Researcher: How does an antibody grip a site where exposed hydrophobic side chains lie among acidic ones, across strands and loops? The target is the plastocyanin-like domain of the non-catalytic subunit of pseutarin-C, a venom prothrombin activator from Pseudonaja textilis.

Target: SQKFFNREYVLMFSVFDESKNWYRKPSLQYTINGFANGTLPDVQACAYDHISWHLIGMSSSPEIFSVHFNGQTLEQNHYKVSTINLVGGASVTADMSVSRTGKWLISSLVAKHLQAGMYGYLNIK

Starting Fv: VH: QVQLVQSGAEVKKPGASVKVSCKASGYTFTDYAMNWVRQAPGQGLEWMGEIYIGYDKPYYDEKFQGRVTMTRDTSISTAYMELSRLRSDDTAVYYCARLGPGGFRALYYWGQGTTVTVSS VL: DIQMTQSPSFLSASVGDRVTITCRASQSVFFLLAWYQQKPEKAPKRLIYKASSLFSGVPSRFSGSGSGTEFTLTISSLQPEDFATYYCQQGLGRALTFGQGTKLEIK

Computed backbone of the complex, before any changes:
């Protein structure tokens, strides 16, 4: 019998033009699931869970998202990988066998994405 | 278990405003966005917007921008949708709805609906 | 906004029939597609998320398939309680948008 919980999460990495924003924000916003400025709610998991990540890239211009889960190893097509390169308009599925407890950064390794607040955390209990 | 209970039916004149409430129970109210969807008689479903409860941050469909205000009161786990400058074509059933988990953005829980009638 | 178009808009069928409803998106929505059932005077009821995953409590005669821009909802053996209006909804865009609906009536 299975002794792990299976979890399934979508992370959508997006670039939106906010130039018509009522609040006069910068014209481009870098978000995960629509959350900007590091406000993505923590993604919750438990040690030894299995997570299927559905990663989606969205942008109005050419963009590459170098998705990284700090402290964790991903599996894509049966190969272990440390990052997932995600182009705008594409989706990728990657698997994770969760092992270490803690609060681990989820981000893009592209500096402008991180500096723009396109990040969040995987909270493992 | 999750429940969304909405305020009662309203009859309004053109030019007035209406404020519909949606009381949530059975989950941590601040962890989810609340969505608002309307349906005119004999017509399909029309998404109006959402409010991220924990951040008190709304996002409205372009069609309603400038006429709709979505708010919440976390002390009583209640979301509100206010639509101003009502026209006869705003006659509809208004639903609150909450997304399911996991980021798939499917509306898993729906309120019972609030009928708003705009007539002269 | 991402436009969702359902076909047919109206479908007449008999109990026991296999019916298929299609939903097309104006751009790829990947797998972020949900289906709802709505009976007269009732709120919509969730059926399918992730294009093909049934919500808990939904009868196995319902199934969904597709990805990208084209999706189908299939009812393998139509029951009396299945006569309703069906809506698809995409979850990718900032705004959630619905198909115009497919009314399934008894023949």
């Amino acid at each position: 019998s299975q002794k792990f919980f299976n979890r399934e999460y979508v992370l959508m990495f997006s670039v939106f033009d906010e130039s018509k924003n009522w609040y006069r924000k910068p014209s481009l916003q870098y978000t995960i699931n629509g959350f900007a400025n590091g406000t993505l709610p923590d993604v919750q998991a438990c040690a030894y869970d299995h997570i299927s990540w559905h990663l989606i890239g969205m942008s109005s211009s050419p963009e590459i998202f170098s998705v990284h889960f700090n402290g964790q190893t991903l599996e894509q097509n049966h190969y272990k990988v440390s990052t997932i390169n995600l182009v705008g308009g594409a989706s990728v599925t990657a698997d994770m066998s969760v092992s270490r407890t803690g609060k681990w950064l989820i981000s893009s390794l592209v500096a402008k994405h991180l500096q723009a607040g396109m990040y969040g955390y995987l909270n493992i209990k | 278990q999750v429940q969304l209970v909405q305020s009662g039916a309203e009859v309004k004149k053109p030019g007035a405003s209406v404020k519909v409430s949606c009381k949530a129970s059975g989950y941590t109210f601040t962890d989810y966005a609340m969505n608002w969807v309307r349906q005119a008689p004999g017509q399909g479903l029309e998404w109006m917007g959402e409010i991220y409860i924990g951040y008190d941050k709304p996002y409205y469909d372009e069609k309603f921008q400038g006429r709709v205000t979505m708010t919440r009161d976390t002390s009583i786990s209640t979301a509100y949708m206010e639509l101003s400058r009502l026209r006869s074509d705003d006659t509809a059933v208004y639903y609150c709805a909450r997304l399911g988990p996991g980021g798939f953005r499917a509306l898993y829980y729906w309120g019972q609906g609030t009928t708003v009638t705009v007539s002269s | 906004d991402i436009q969702m178009t359902q076909s047919p808009s109206f479908l007449s069928a008999s109990v026991g029939d296999r019916v298929t409803i299609t939903c097309r998106a104006s751009q790829s929505v990947f797998f972020l597609l949900a289906w709802y059932q709505q009976k007269p005077e009732k709120a919509p009821k969730r059926l399918i998320y992730k294009a093909s995953s049934l919500f808990s409590g939904v009868p196995s005669r319902f199934s969904g398939s597709g990805s990208g821009t084209e999706f189908t909802l299939t009812i393998s053996s139509l029951q009396p309680e299945d006569f309703a209006t069906y809506y698809c909804q995409q979850g990718l865009g900032r705004a959630l948008t619905f198909g115009q609906g497919t009314k399934l009536e008894i023949k």

Modeller: It has to cover the greasy surface while accommodating nearby charges. Every structure and binding effect here is computed, not measured. H: and L: mark the antibody's heavy and light chains, target residues have no prefix, and each chain is numbered sequentially. Each candidate is built on and compared with the best so far, the working design.

Researcher: What does H:Leu107Phe do in CDR-H3?

Modeller: The leucine has no stable target contact, yet replacing it brings a predicted loss. The complex cannot be placed reliably, so contacts offer no explanation.

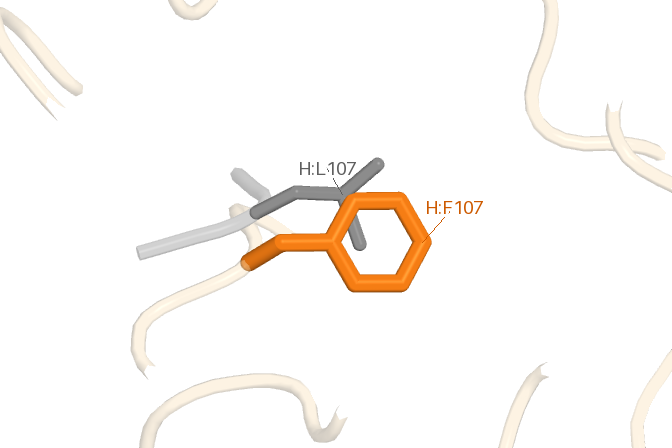
H:Leu107Phe, with no target residue close enough to draw; close-ups show old side chains gray, new ones orange and target residues blue. These views use one predicted model apiece and draw its polar contacts as dashes; some don't hold up in repeat predictions, and the text doesn't count them.

Researcher: And H:Tyr52Phe, where the CDR-H2 tyrosine rests against target Phe35?

Modeller: Predicted binding is about the same. Phenylalanine still meets Phe35, suggesting that the hydroxyl adds little. Tyrosine stays.

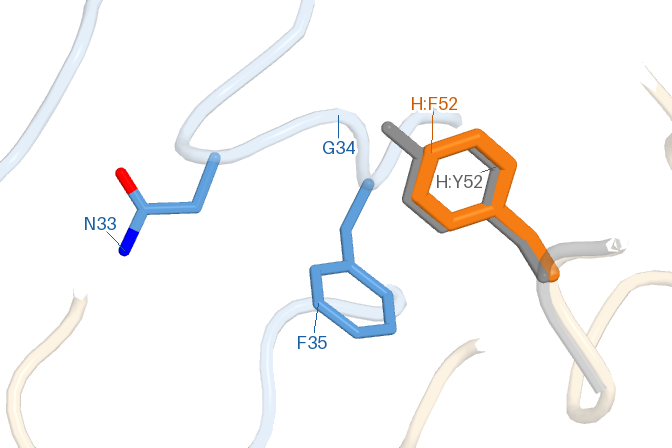
H:Tyr52Phe with target Asn33, Gly34 and Phe35, the old binder overlaid on the new pose.

Researcher: What about H:Lys57Asn in the same loop?

Modeller: The lysine has no regular partner. The candidate is predicted to bind more tightly and becomes the working design. Asparagine finds no regular partner either, but H:Tyr52 now reaches target Pro41, so the benefit may be indirect.

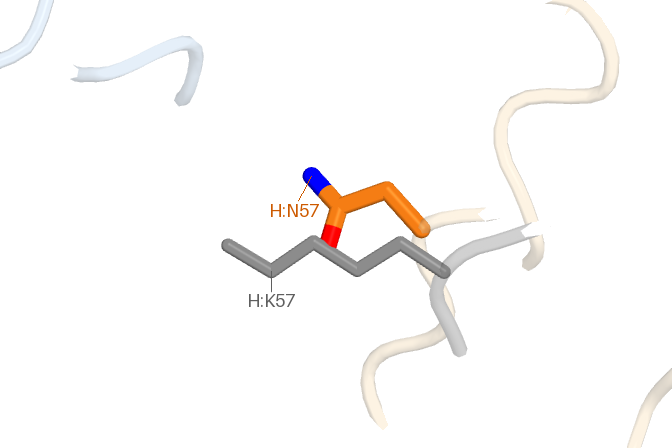
H:Lys57Asn, with no target residue near enough to show.

Researcher: H:Gly102 in CDR-H3 forms a backbone-to-backbone hydrogen bond with target Val10. How does H:Gly102Thr fare?

Modeller: It scores level with the working design, so glycine stays. Threonine keeps the bond and touches target Tyr9. The pose shifts, with heavy-chain contacts gained at Gly34, lost at Thr39 and exchanged at Pro41, which may cancel out.

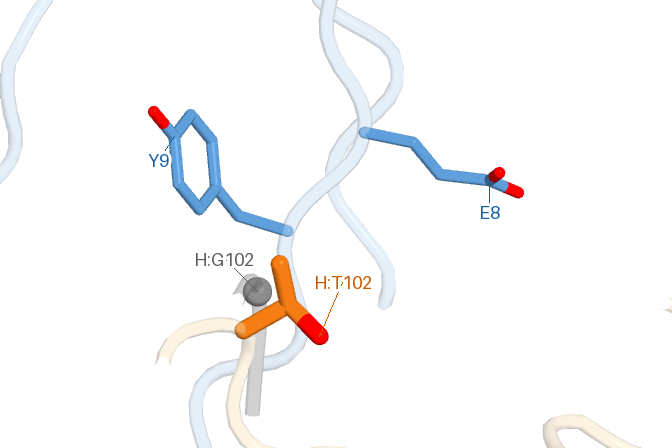
H:Gly102Thr beside target Glu8 and Tyr9.

Researcher: And H:Gly102Pro, at that same link to Val10?

Modeller: That brings a large predicted loss, with no dependable pose. Proline lacks an amide hydrogen and restricts the backbone, either of which could spoil pairing with the target strand.

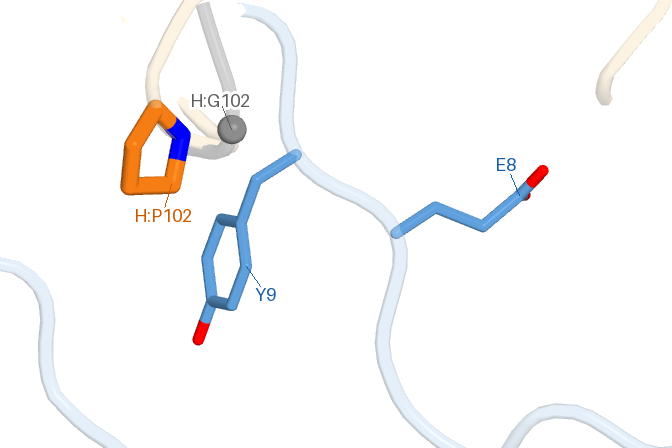
H:Gly102Pro beside target Glu8 and Tyr9.

Researcher: What happens with H:Phe104Lys?

Modeller: This CDR-H3 ring lies across target Glu8, Val10 and His54. Predicted binding is far weaker with lysine, and its placement is uncertain. Although Glu8 offers an opposite charge, a flexible cation probably cannot replace a broad nonpolar face.

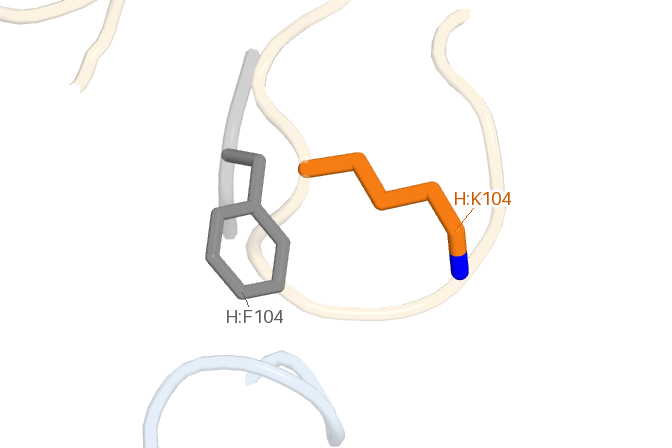
H:Phe104Lys, the old binder overlaid on the new pose, with no target residue in drawing range.

Researcher: How about H:Gly102Ala, adding a methyl to the residue paired with Val10?

Modeller: Predicted binding hardly changes, and glycine stays. Alanine preserves the backbone bond and meets target Tyr9, while H:Tyr55 loses its bond to Thr39 and L:Phe31 leaves Ile56. A small side chain seems to fit without net benefit.

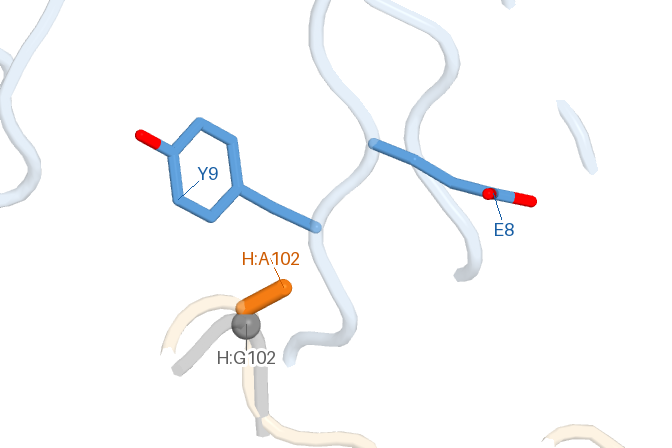
H:Gly102Ala next to target Glu8 and Tyr9.

Researcher: H:Tyr52 now touches target Phe35 and Pro41. What does H:Tyr52Ile do?

Modeller: It scores far below the working design and yields no trustworthy arrangement. Since phenylalanine is tolerated here, the position probably needs a flat aromatic ring, and hydrophobicity alone seems insufficient.

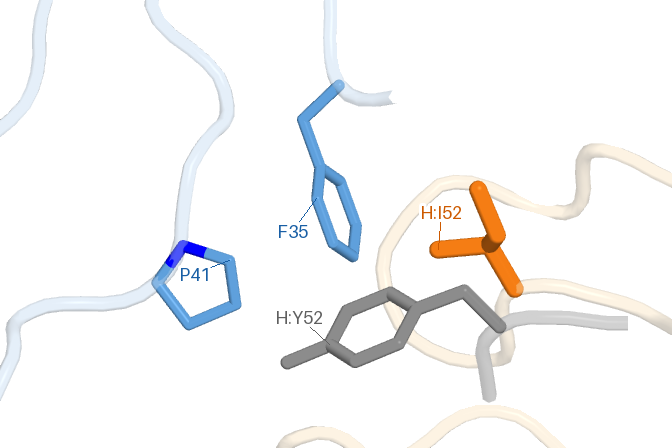
H:Tyr52Ile with target Phe35 and Pro41.

Researcher: And H:Tyr59Trp, enlarging a CDR-H2 ring that has no consistent target contact?

Modeller: There is no clear predicted change, so it is not kept. Tryptophan also finds no lasting partner, and H:Tyr55 loses its bond to the Thr39 backbone. The extra ring area apparently goes unused.

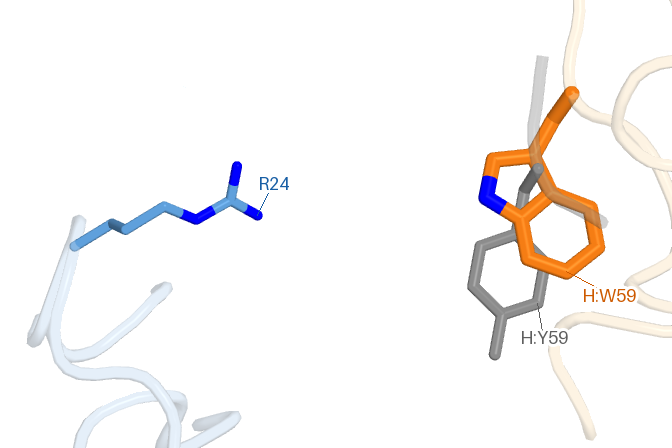
H:Tyr59Trp near target Arg24.

Researcher: What comes of combining H:Gly102Val with L:Phe30His?

Modeller: The glycine pairs with Val10, while the CDR-L1 phenylalanine covers target Ile56, Gly89, Ala90 and Ser91. The candidate is predicted to bind far more weakly, and neither new residue can be located with confidence. Valine might strain the loop, or polar histidine might suit that patch poorly, but their effects cannot be separated.

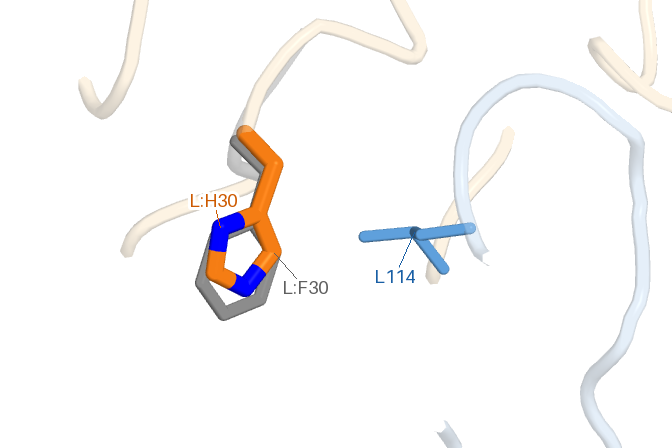
L:Phe30His with target Leu114, the old binder overlaid on the new pose.

Researcher: What about H:Phe104Ile, replacing the ring over Glu8, Val10 and His54 with a branched hydrocarbon?

Modeller: The predicted loss is large, and no reliable pose emerges. With both lysine and isoleucine falling short, the ring's shape and reach probably matter.

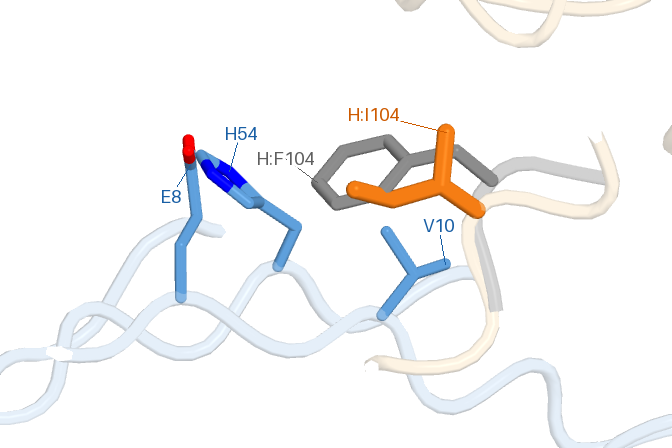
H:Phe104Ile with target Glu8, Val10 and His54.

Researcher: H:Pro101 in CDR-H3 makes no persistent contact. How does H:Pro101Arg compare?

Modeller: It gives a large predicted gain and is carried forward. Arginine lies against target Asp42 and forms a salt bridge, despite the like charge of Arg7 nearby. The H:Gly102 backbone also bonds to Asp42, and H:Tyr55 meets Phe35. Charge pairing probably helps, and removing proline may let the loop settle differently.

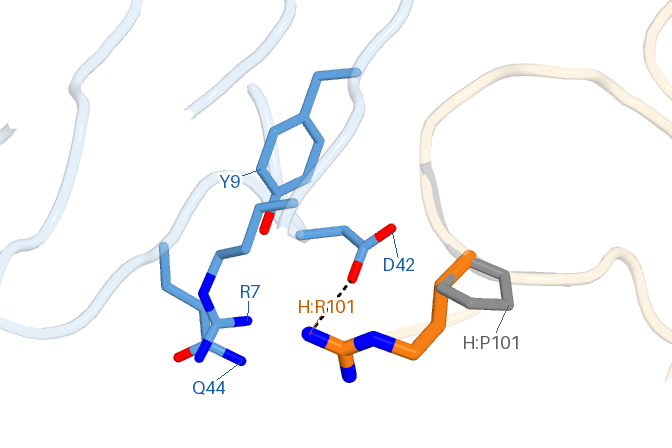
H:Pro101Arg among target Arg7, Tyr9, Asp42 and Gln44.

Researcher: And H:Tyr32Asn together with H:Tyr59His?

Modeller: H:Tyr32, in CDR-H1, has no stable contact, and H:Tyr59 now grazes target Asn21 and Arg24. The pair scores slightly above the working design, and both are kept. Asparagine just brushes Phe35, and histidine Tyr23. H:Asp31 takes over Pro41 from H:Tyr52, which gains Gly34. H:Tyr55 moves its hydrogen bond from the Thr39 backbone to that of Gly34, and H:Arg101 no longer lies against Asp42. This rearrangement may explain the small gain, but neither mutation can be credited alone.

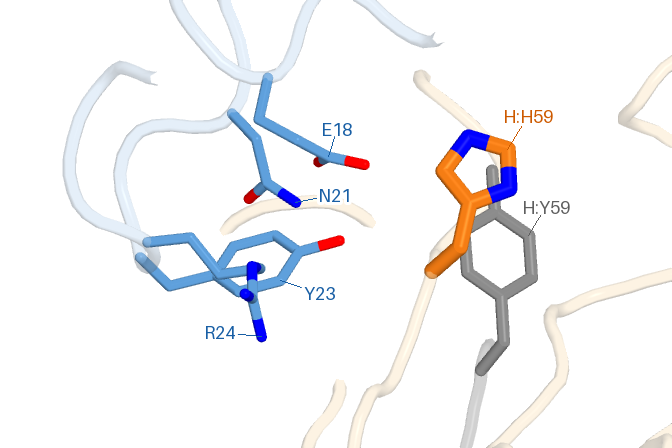
H:Tyr59His with target Glu18, Asn21, Tyr23 and Arg24.

Researcher: With that histidine brushing Tyr23, what does H:His59Met do?

Modeller: Predicted binding is much weaker. Methionine has no firm contact and the pose shifts, losing the Gly34 contacts and the H:Asp31 contact with Pro41. H:Tyr52 and H:Tyr55 move onto Pro41, and H:Glu62 meets Trp22. A ring here may help orient the loop, though histidine's faint contact hardly explains so large a loss.

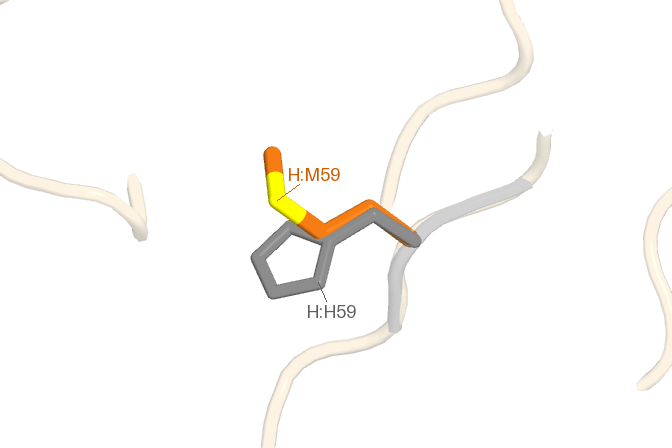
H:His59Met, the old binder overlaid on the new pose, with no target residue close enough to draw.

Researcher: H:Asn57 now hydrogen-bonds to target Gln29. What about the reversal, H:Asn57Lys?

Modeller: It scores about the same, so asparagine stays. Lysine forms a salt bridge with target Glu18 but approaches the like charge of Lys25, while H:Tyr60 gains Trp22. These may balance the lost bond, and asparagine's earlier advantage seems to depend on its surroundings.

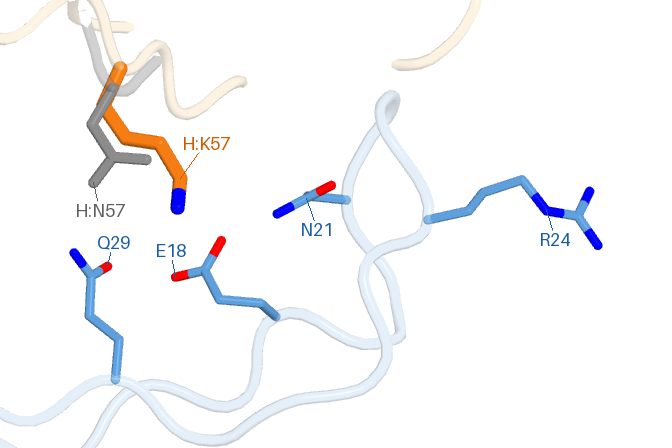
H:Asn57Lys with target Glu18, Asn21, Arg24 and Gln29.

Researcher: And H:Asn57Lys plus H:Gly102Thr, changing the partners of Gln29 and Val10 at once?

Modeller: Together they cause a large predicted loss and leave the pose unresolved. Lysine alone is neutral in this design, which implicates the added threonine, although an earlier design tolerates it. It may conflict with the lysine or with mutations adopted since, such as neighbouring H:Arg101.

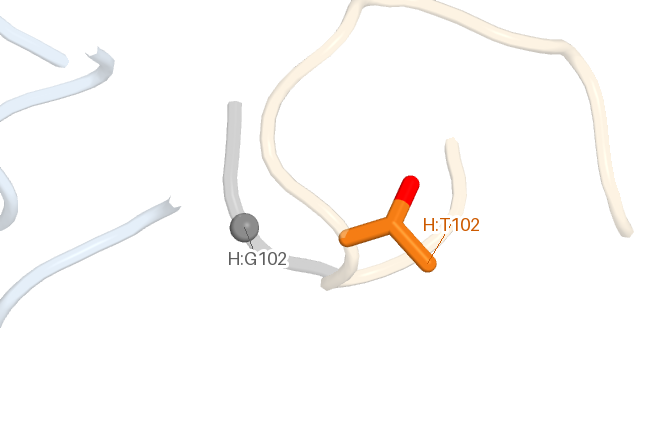
H:Gly102Thr, the old binder overlaid on the new pose, with no target residue near enough to show.

Researcher: What does H:Tyr55Leu do in CDR-H2?

Modeller: The tyrosine bonds to the target's Gly34 backbone and rests on Phe35 and Ala36. Predicted binding is essentially unchanged, so tyrosine stays. Leucine keeps the nonpolar contacts without the hydrogen bond. H:Tyr52 gains Asn33 and H:Gln65 gains Lys20, while some contacts with His54, Ile56 and Ala90 disappear. Nonpolar bulk may be enough here.

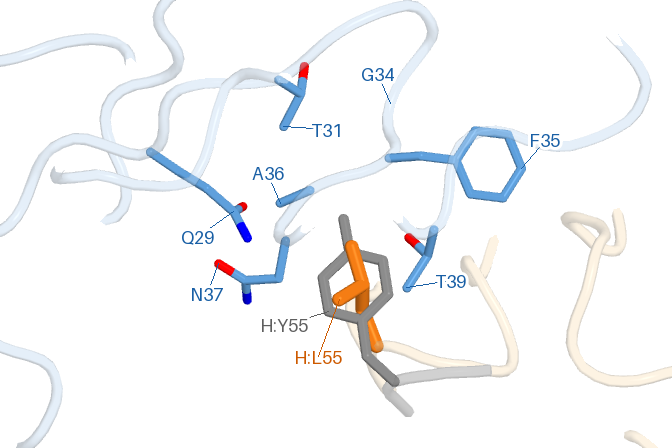
H:Tyr55Leu with target Gln29, Thr31, Gly34, Phe35, Ala36, Asn37 and Thr39.

Researcher: Which design comes out best overall?

Modeller: The one carrying H:Tyr32Asn, H:Lys57Asn, H:Tyr59His and H:Pro101Arg. It is predicted to bind far more tightly than the start, with moderate confidence in the modelled interface.

Its sequence: VH: QVQLVQSGAEVKKPGASVKVSCKASGYTFTDNAMNWVRQAPGQGLEWMGEIYIGYDNPHYDEKFQGRVTMTRDTSISTAYMELSRLRSDDTAVYYCARLGRGGFRALYYWGQGTTVTVSS VL: DIQMTQSPSFLSASVGDRVTITCRASQSVFFLLAWYQQKPEKAPKRLIYKASSLFSGVPSRFSGSGSGTEFTLTISSLQPEDFATYYCQQGLGRALTFGQGTKLEIK

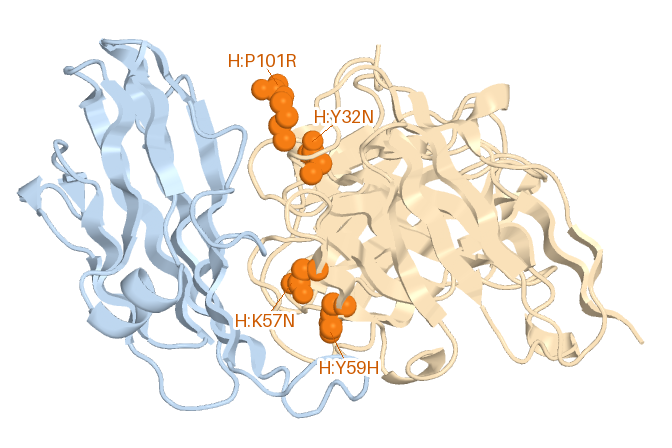
The whole final complex, target pale blue and binder pale orange, with side chains that differ from the start as orange spheres.

Researcher: So what does this target want from a binder?

Modeller: The predictions favor aromatic rings at H:104, over target Glu8, Val10 and His54, and at H:52, against Phe35. They also favor a residue at H:102 whose backbone can pair with Val10, most safely glycine. Arginine is preferred to proline at H:101, near Asp42, although its salt bridge is not among the final design's steady contacts. H:55 accepts tyrosine or leucine, H:57 asparagine or lysine depending on context, and H:59 does best with a ring.

In the modelled light chain, L:Phe30, L:Phe31, L:Leu32 and L:Leu92 cover the strand surface around Val10, Met12, Ile56 and Met58, while L:Lys50 and L:Arg94 pair with Glu8 and Glu18. None of these is varied alone, so their importance is inferred from contacts.

The predictions disfavor isoleucine at H:52 or H:104, lysine at H:104, proline at H:102, methionine at H:59 and phenylalanine at H:107. They also caution against assuming that separately tolerated mutations stay harmless when combined or moved into a changed design.